The target was a TetR family transcriptional regulator from Mycolicibacterium porcinum.

Target sequence: MPALGVVEPLPPTLRTAMHGWIGFLDEMMIDRITHRDVDVDILVELAATALATALRTAAALDTSITYPSEAVEALESIASA

Starting minibinder sequence: PIREKMRAVKEAARELQRVLLEKIFSGASSEEIRRAVREKAERLRAALRELIPDLEREYDRAGEEGDQEAALERFRRQLREH

All structures and effects described here are computational predictions, and none has been checked by experiment.

## Round 1: L16Y

L16Y left predicted affinity essentially unchanged. Leu16, in the binder's first helix, had only grazed target Leu51 and Leu55, whereas the larger tyrosine packed against both and against Ala52. Binder Leu44 also reached target Leu51, but binder Ile24 lost target Ala71, so the changes may have offset each other. The starting design remained the template.

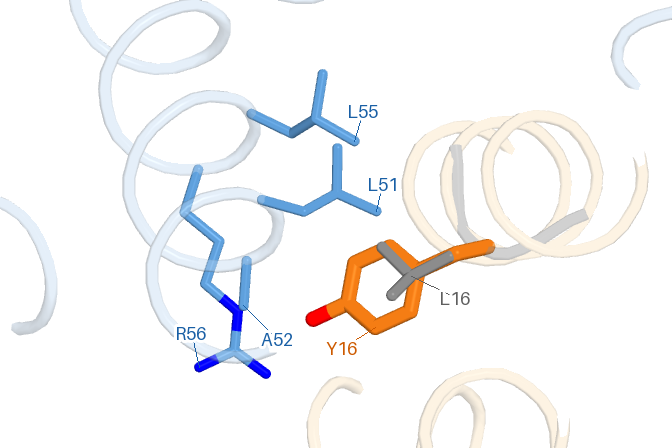
L16Y beside target Leu51, Ala52, Leu55 and Arg56, with the old side chain in gray, the new one in orange and target residues in blue. The close-ups each come from a single predicted structure, whose polar contacts are dashed; the text counts only contacts that most of the models share.

## Round 2: L48V

Computed binding went up with L48V, in the second helix. Both the leucine and the shorter valine packed against target Val44. Elsewhere, binder Val9 gained a contact with target Leu25, while binder Tyr59 and Leu79 lost theirs with target Thr34 and Met29, respectively. A compact side chain may let the helix settle more comfortably, although the contacts offered no clear explanation. The mutation was carried into the template.

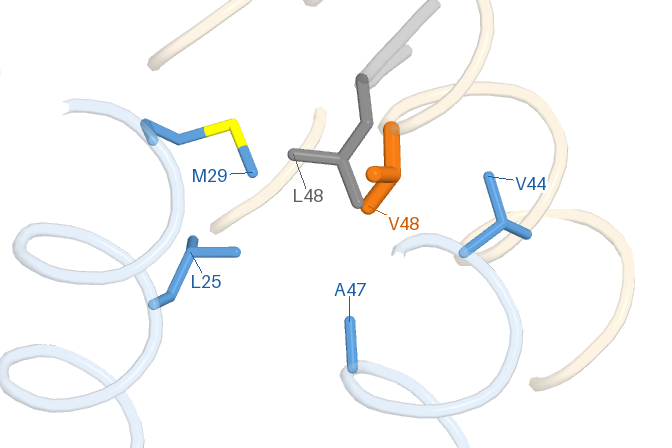
L48V with target Leu25, Met29, Val44 and Ala47.

## Round 3: E69A

E69A had no appreciable effect on computed binding. Neither glutamate nor alanine at this third-helix position made a lasting contact with the target, which probably explains why the charge was dispensable. The template was unchanged.

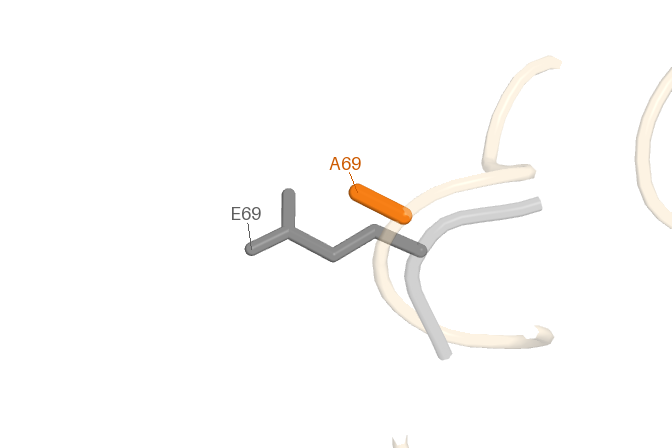
E69A, with no target residue near enough to be drawn.

## Round 4: V37Q

The V37Q variant was predicted to bind more tightly. In the second helix, Val37 had packed against target Ala74 and Ile78; the longer, polar glutamine kept only Ile78, and the binder shifted. Binder Val9 moved from target Leu25 to Met29, and binder Leu16 came to rest on target Trp21 and Leu51. Binder Ala13 lost target Met18, and binder Gln17 lost a hydrogen bond to the backbone of target Leu14. The benefit seemed to come from this reseating more than from the glutamine's own contact. The template now carried L48V and V37Q.

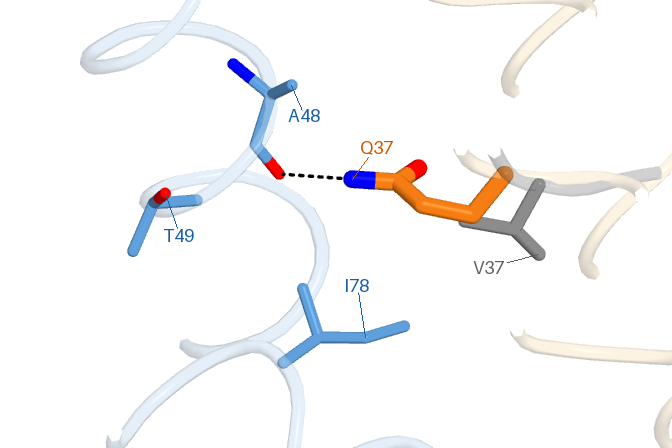
V37Q with target Ala48, Thr49 and Ile78, the previous binder superimposed on the new pose.

## Round 5: D60E

D60E gave a predicted loss. Asp60, in the second helix, had formed a salt bridge with target Arg36. Glutamate preserved the bridge and also packed against the arginine, but the hydrogen bond from the backbone of binder Glu56 to Arg36 disappeared. The extra methylene may have drawn the arginine out of a position that served both binder residues. Aspartate was retained.

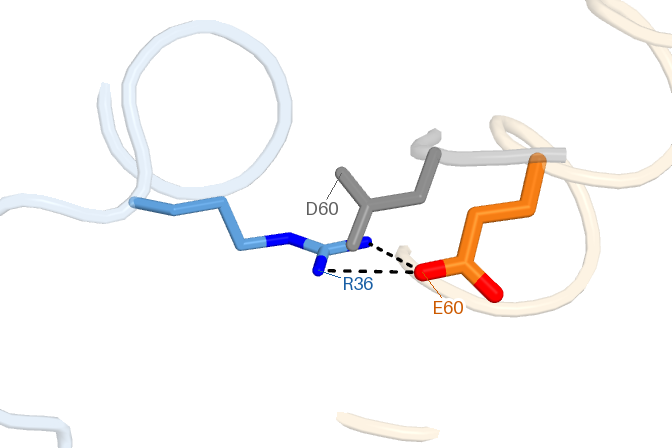
D60E next to target Arg36.

## Round 6: I24L

Predicted affinity held steady with I24L. Ile24, in the first helix, had packed against target Tyr67, Ala71 and Leu75, and leucine kept all but Ala71. This hydrophobic patch appeared to accept either branching pattern in a side chain of the same size. The template kept isoleucine.

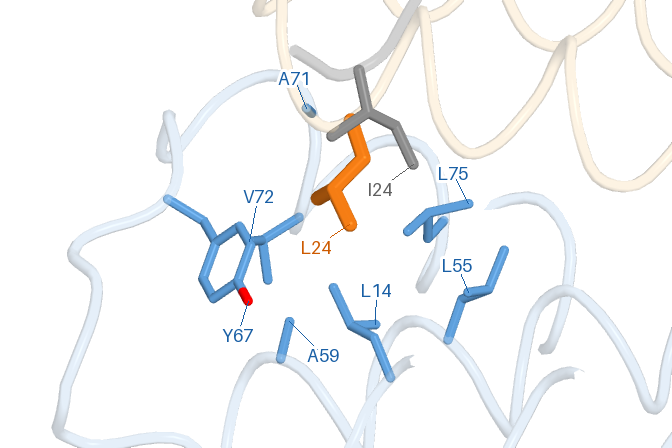
I24L among target Leu14, Leu55, Ala59, Tyr67, Ala71, Val72 and Leu75.

## Round 7: S29P

With S29P, computed binding went down. Ser29, in the loop between the first two helices, had only brushed target Glu70, and proline made no steady contact. The pose shifted, however: binder Lys10 lost its salt bridge with target Asp26, and binder Val9 and Leu16 left target Met29 and Trp21, respectively. New packing by binder Ala13 and Gln17 apparently did not compensate. Proline restricts the backbone and may have altered how the loop positioned the helices. The mutation was dropped.

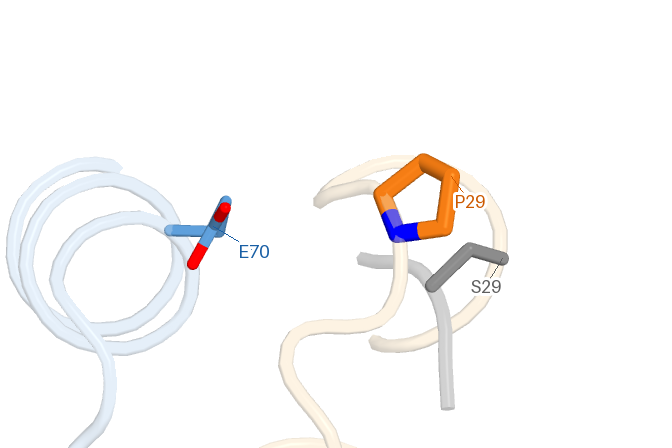
S29P near target Glu70.

## Round 8: L72A

L72A was neutral for predicted affinity. Leu72, in the third helix, had packed against target Thr34, while the much smaller alanine made only a glancing contact with target Ile30. The leucine's packing therefore seemed to contribute little. The template stayed as it was.

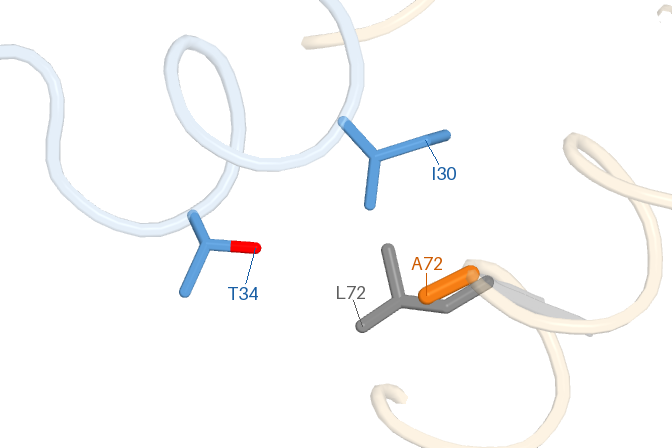
L72A with target Ile30 and Thr34.

## Round 9: K10E

K10E caused a large predicted loss. Lys10, in the first helix, had formed a salt bridge with target Asp26, and glutamate made no stable contact. Binder Val9 and Leu16 also lost their packing on target Met29 and Trp21, and binder Gln17 traded its hydrogen bond to the backbone of target Met18 for packing on Leu10 and Leu55. Reversing the charge probably turned an attraction into a repulsion and unsettled this stretch of the helix. Lysine was kept.

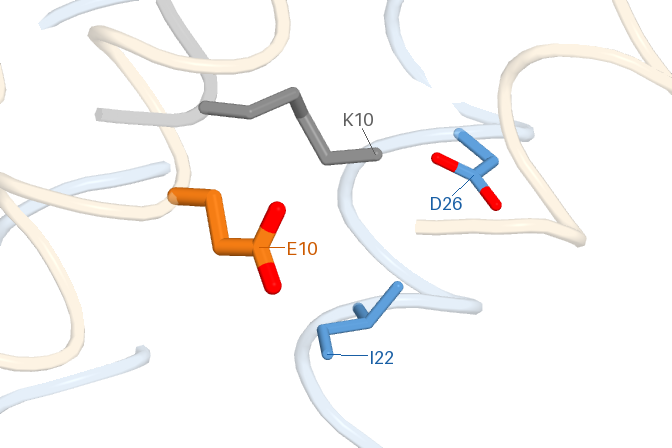
K10E with target Ile22 and Asp26.

## Round 10: I24Y

The I24Y variant was predicted to bind much more weakly. Tyrosine gave up the isoleucine's contacts with target Tyr67, Ala71 and Leu75 and only skimmed target Ala59. The binder shifted, forming some new packing but losing the salt bridge between its Lys10 and target Asp26, along with the contacts of its Val9 and Leu16 with target Met29 and Trp21. Since leucine had been tolerated here, the patch seemed to suit a medium aliphatic side chain but not a bulky ring with a polar tip. The mutation was not adopted.

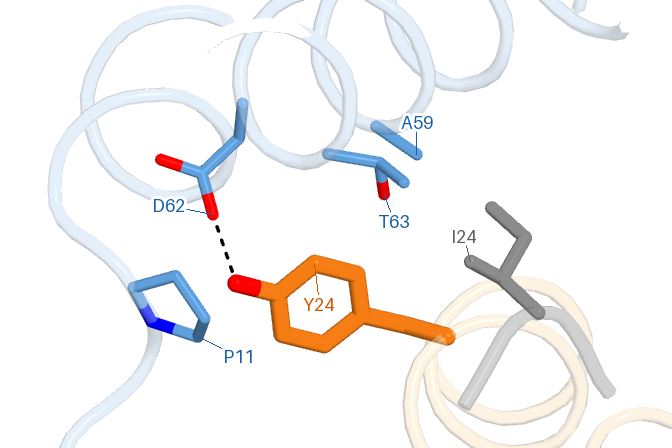
I24Y with target Pro11, Ala59, Asp62 and Thr63, the previous binder superimposed on the new pose.

## Round 11: E56A

Predicted affinity decreased sharply with E56A. Glu56, in the second helix, had formed salt bridges with target Arg32 and Arg36, packed against target Ile33 and Arg36, and accepted a hydrogen bond from Arg36 through its backbone. Alanine merely packed against Arg32, and the binder took up a different pose. The carboxylate had probably anchored the helix to these arginines. The template retained Glu56.

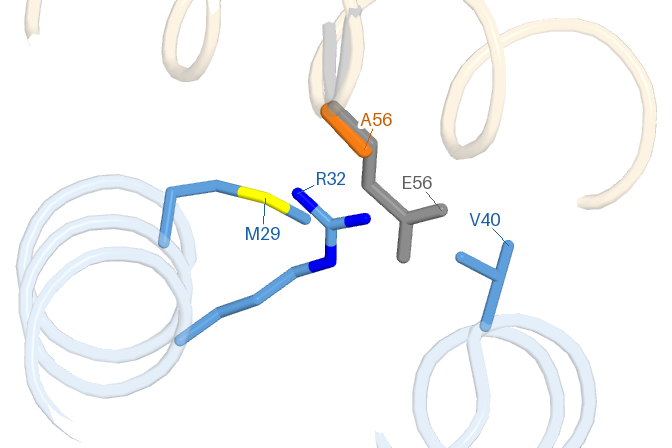
E56A with target Met29, Arg32 and Val40, the previous binder superimposed on the new pose.

## Round 12: L16V

L16V led to a predicted loss. In the current template, Leu16 packed against target Trp21 and Leu51; valine kept Leu51 and touched Ala52, but no longer reached Trp21. The pose shifted, and although binder Ala13 and Gln17 gained packing, the salt bridge from binder Lys10 to target Asp26 and the hydrogen bond from binder Gln17 to the target Met18 backbone were lost. Valine may have been too short to hold the helix against the tryptophan. Leucine stayed.

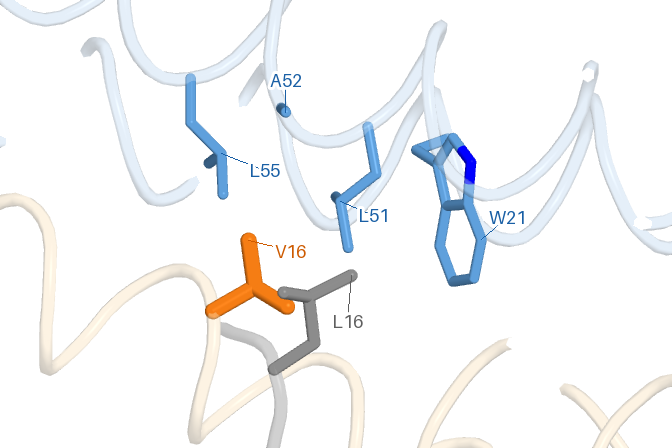
L16V with target Trp21, Leu51, Ala52 and Leu55.

## Round 13: A13V

Computed binding was about the same after A13V. Ala13, in the first helix, had packed against target Trp21, and valine added target Ile22. Binder Leu44 gained target Leu25, while binder Gln17 lost target Leu51. There was evidently room for a slightly larger hydrophobic group, but no net benefit, and the template was not updated.

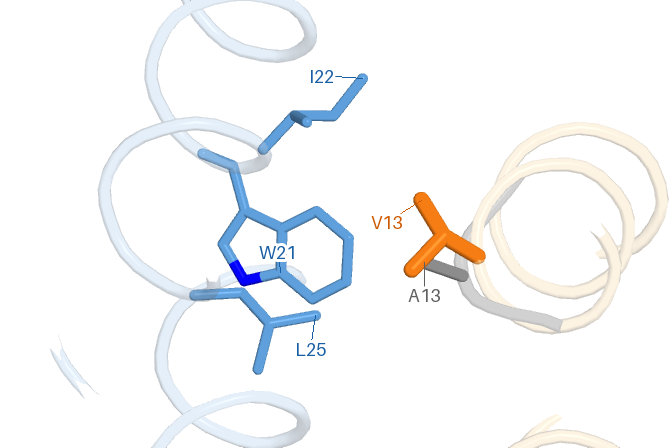
A13V with target Trp21, Ile22 and Leu25.

## Round 14: L16F

Predicted affinity decreased with L16F. Phenylalanine packed against target Leu51, Ala52 and Leu55 but lost the leucine's contact with Trp21. As with valine, the binder shifted, breaking the polar links from its Lys10 to target Asp26 and from its Gln17 to target Met18. Tyrosine had made the same contacts as phenylalanine without penalty in round 1, but Leu16 had not then been resting on Trp21. Leucine's advantage therefore seemed specific to the pose reached in round 4, and it was retained.

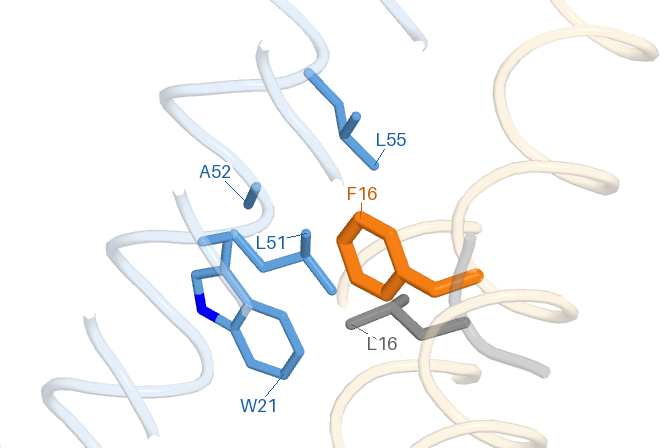
L16F with target Trp21, Leu51, Ala52 and Leu55.

## Round 15: E56V

Computed binding went down steeply with E56V. Valine packed against target Met29, Arg32 and Val40, but could not form the glutamate's salt bridges with Arg32 and Arg36, and the binder adopted a different pose. Together with the alanine result, this suggested that hydrophobic packing was no substitute for the negative charge. The mutation was set aside.

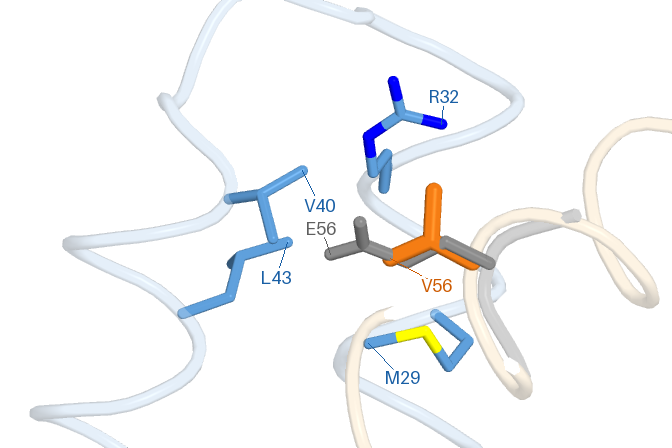
E56V with target Met29, Arg32, Val40 and Leu43, the previous binder superimposed on the new pose.

## Round 16: I52S

I52S produced a predicted gain. Ile52, in the second helix, had packed against target Met29, Arg32 and Val40; serine replaced that packing with a hydrogen bond to Arg32. Binder Arg49 now packed on target Val40 and binder Leu79 on target Ile30, while binder Glu56 lost its contact with target Ile33. A small hydroxyl-bearing side chain may suit the charged arginine better than a bulky hydrophobic one. The mutation joined L48V and V37Q in the template.

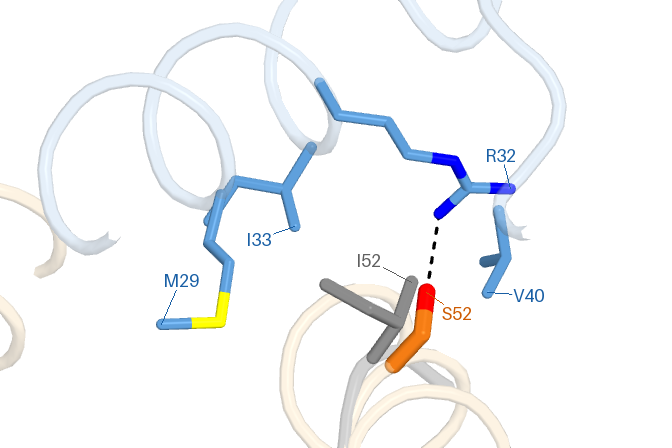
I52S with target Met29, Arg32, Ile33 and Val40.

## Round 17: F25M

F25M made little difference to computed binding. Phe25, in the first helix, had packed against target Leu14 and Tyr67. The more flexible methionine kept only Tyr67, but binder Leu21 picked up Leu14, which may have compensated. The template kept phenylalanine.

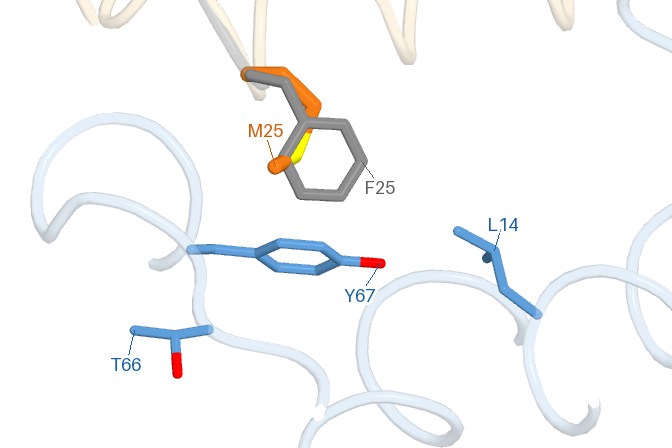
F25M with target Leu14, Thr66 and Tyr67.

## The final design and what the predictions favored

The best design was the round 16 template, carrying V37Q, L48V and I52S. It was predicted to bind far more tightly than the starting design, and its interface was modelled with confidence.

Final sequence: PIREKMRAVKEAARELQRVLLEKIFSGASSEEIRRAQREKAERLRAAVRELSPDLEREYDRAGEEGDQEAALERFRRQLREH

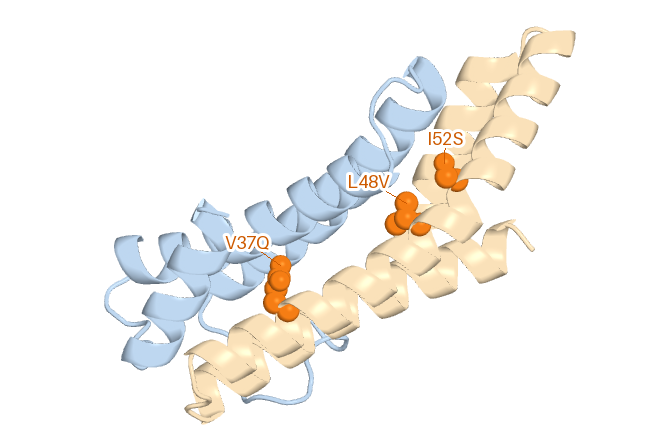
The final complex, with the target in pale blue, the binder in pale orange and the side chains that differ from the start as orange spheres.

The predictions favored a binder that matched the target's charges. They called for an acidic residue at binder position 56, facing target Arg32 and Arg36, and preferred lysine at position 10, opposite target Asp26. Aspartate suited position 60 better than glutamate, and serine at position 52 gave Arg32 a hydrogen-bonding partner. Binder Arg45 and Arg49 also paired with target Asp41, and binder Arg76 with target Glu27, although these positions were not varied.

At the hydrophobic contacts, fit appeared to matter more than bulk. The models favored leucine at binder position 16 against target Trp21 and Leu51, isoleucine or leucine at 24 against target Tyr67 and Leu75, and valine at 48 against target Val40 and Val44. Glutamine was preferred to valine at 37, beside target Ile78. Binder positions 13, 25, 69 and 72 tolerated the substitutions tried.

The predictions argued most strongly against removing the charge at binder position 56, reversing it at 10, or placing tyrosine at 24. They also disfavored proline at loop position 29 and, in the final pose, valine or phenylalanine at 16.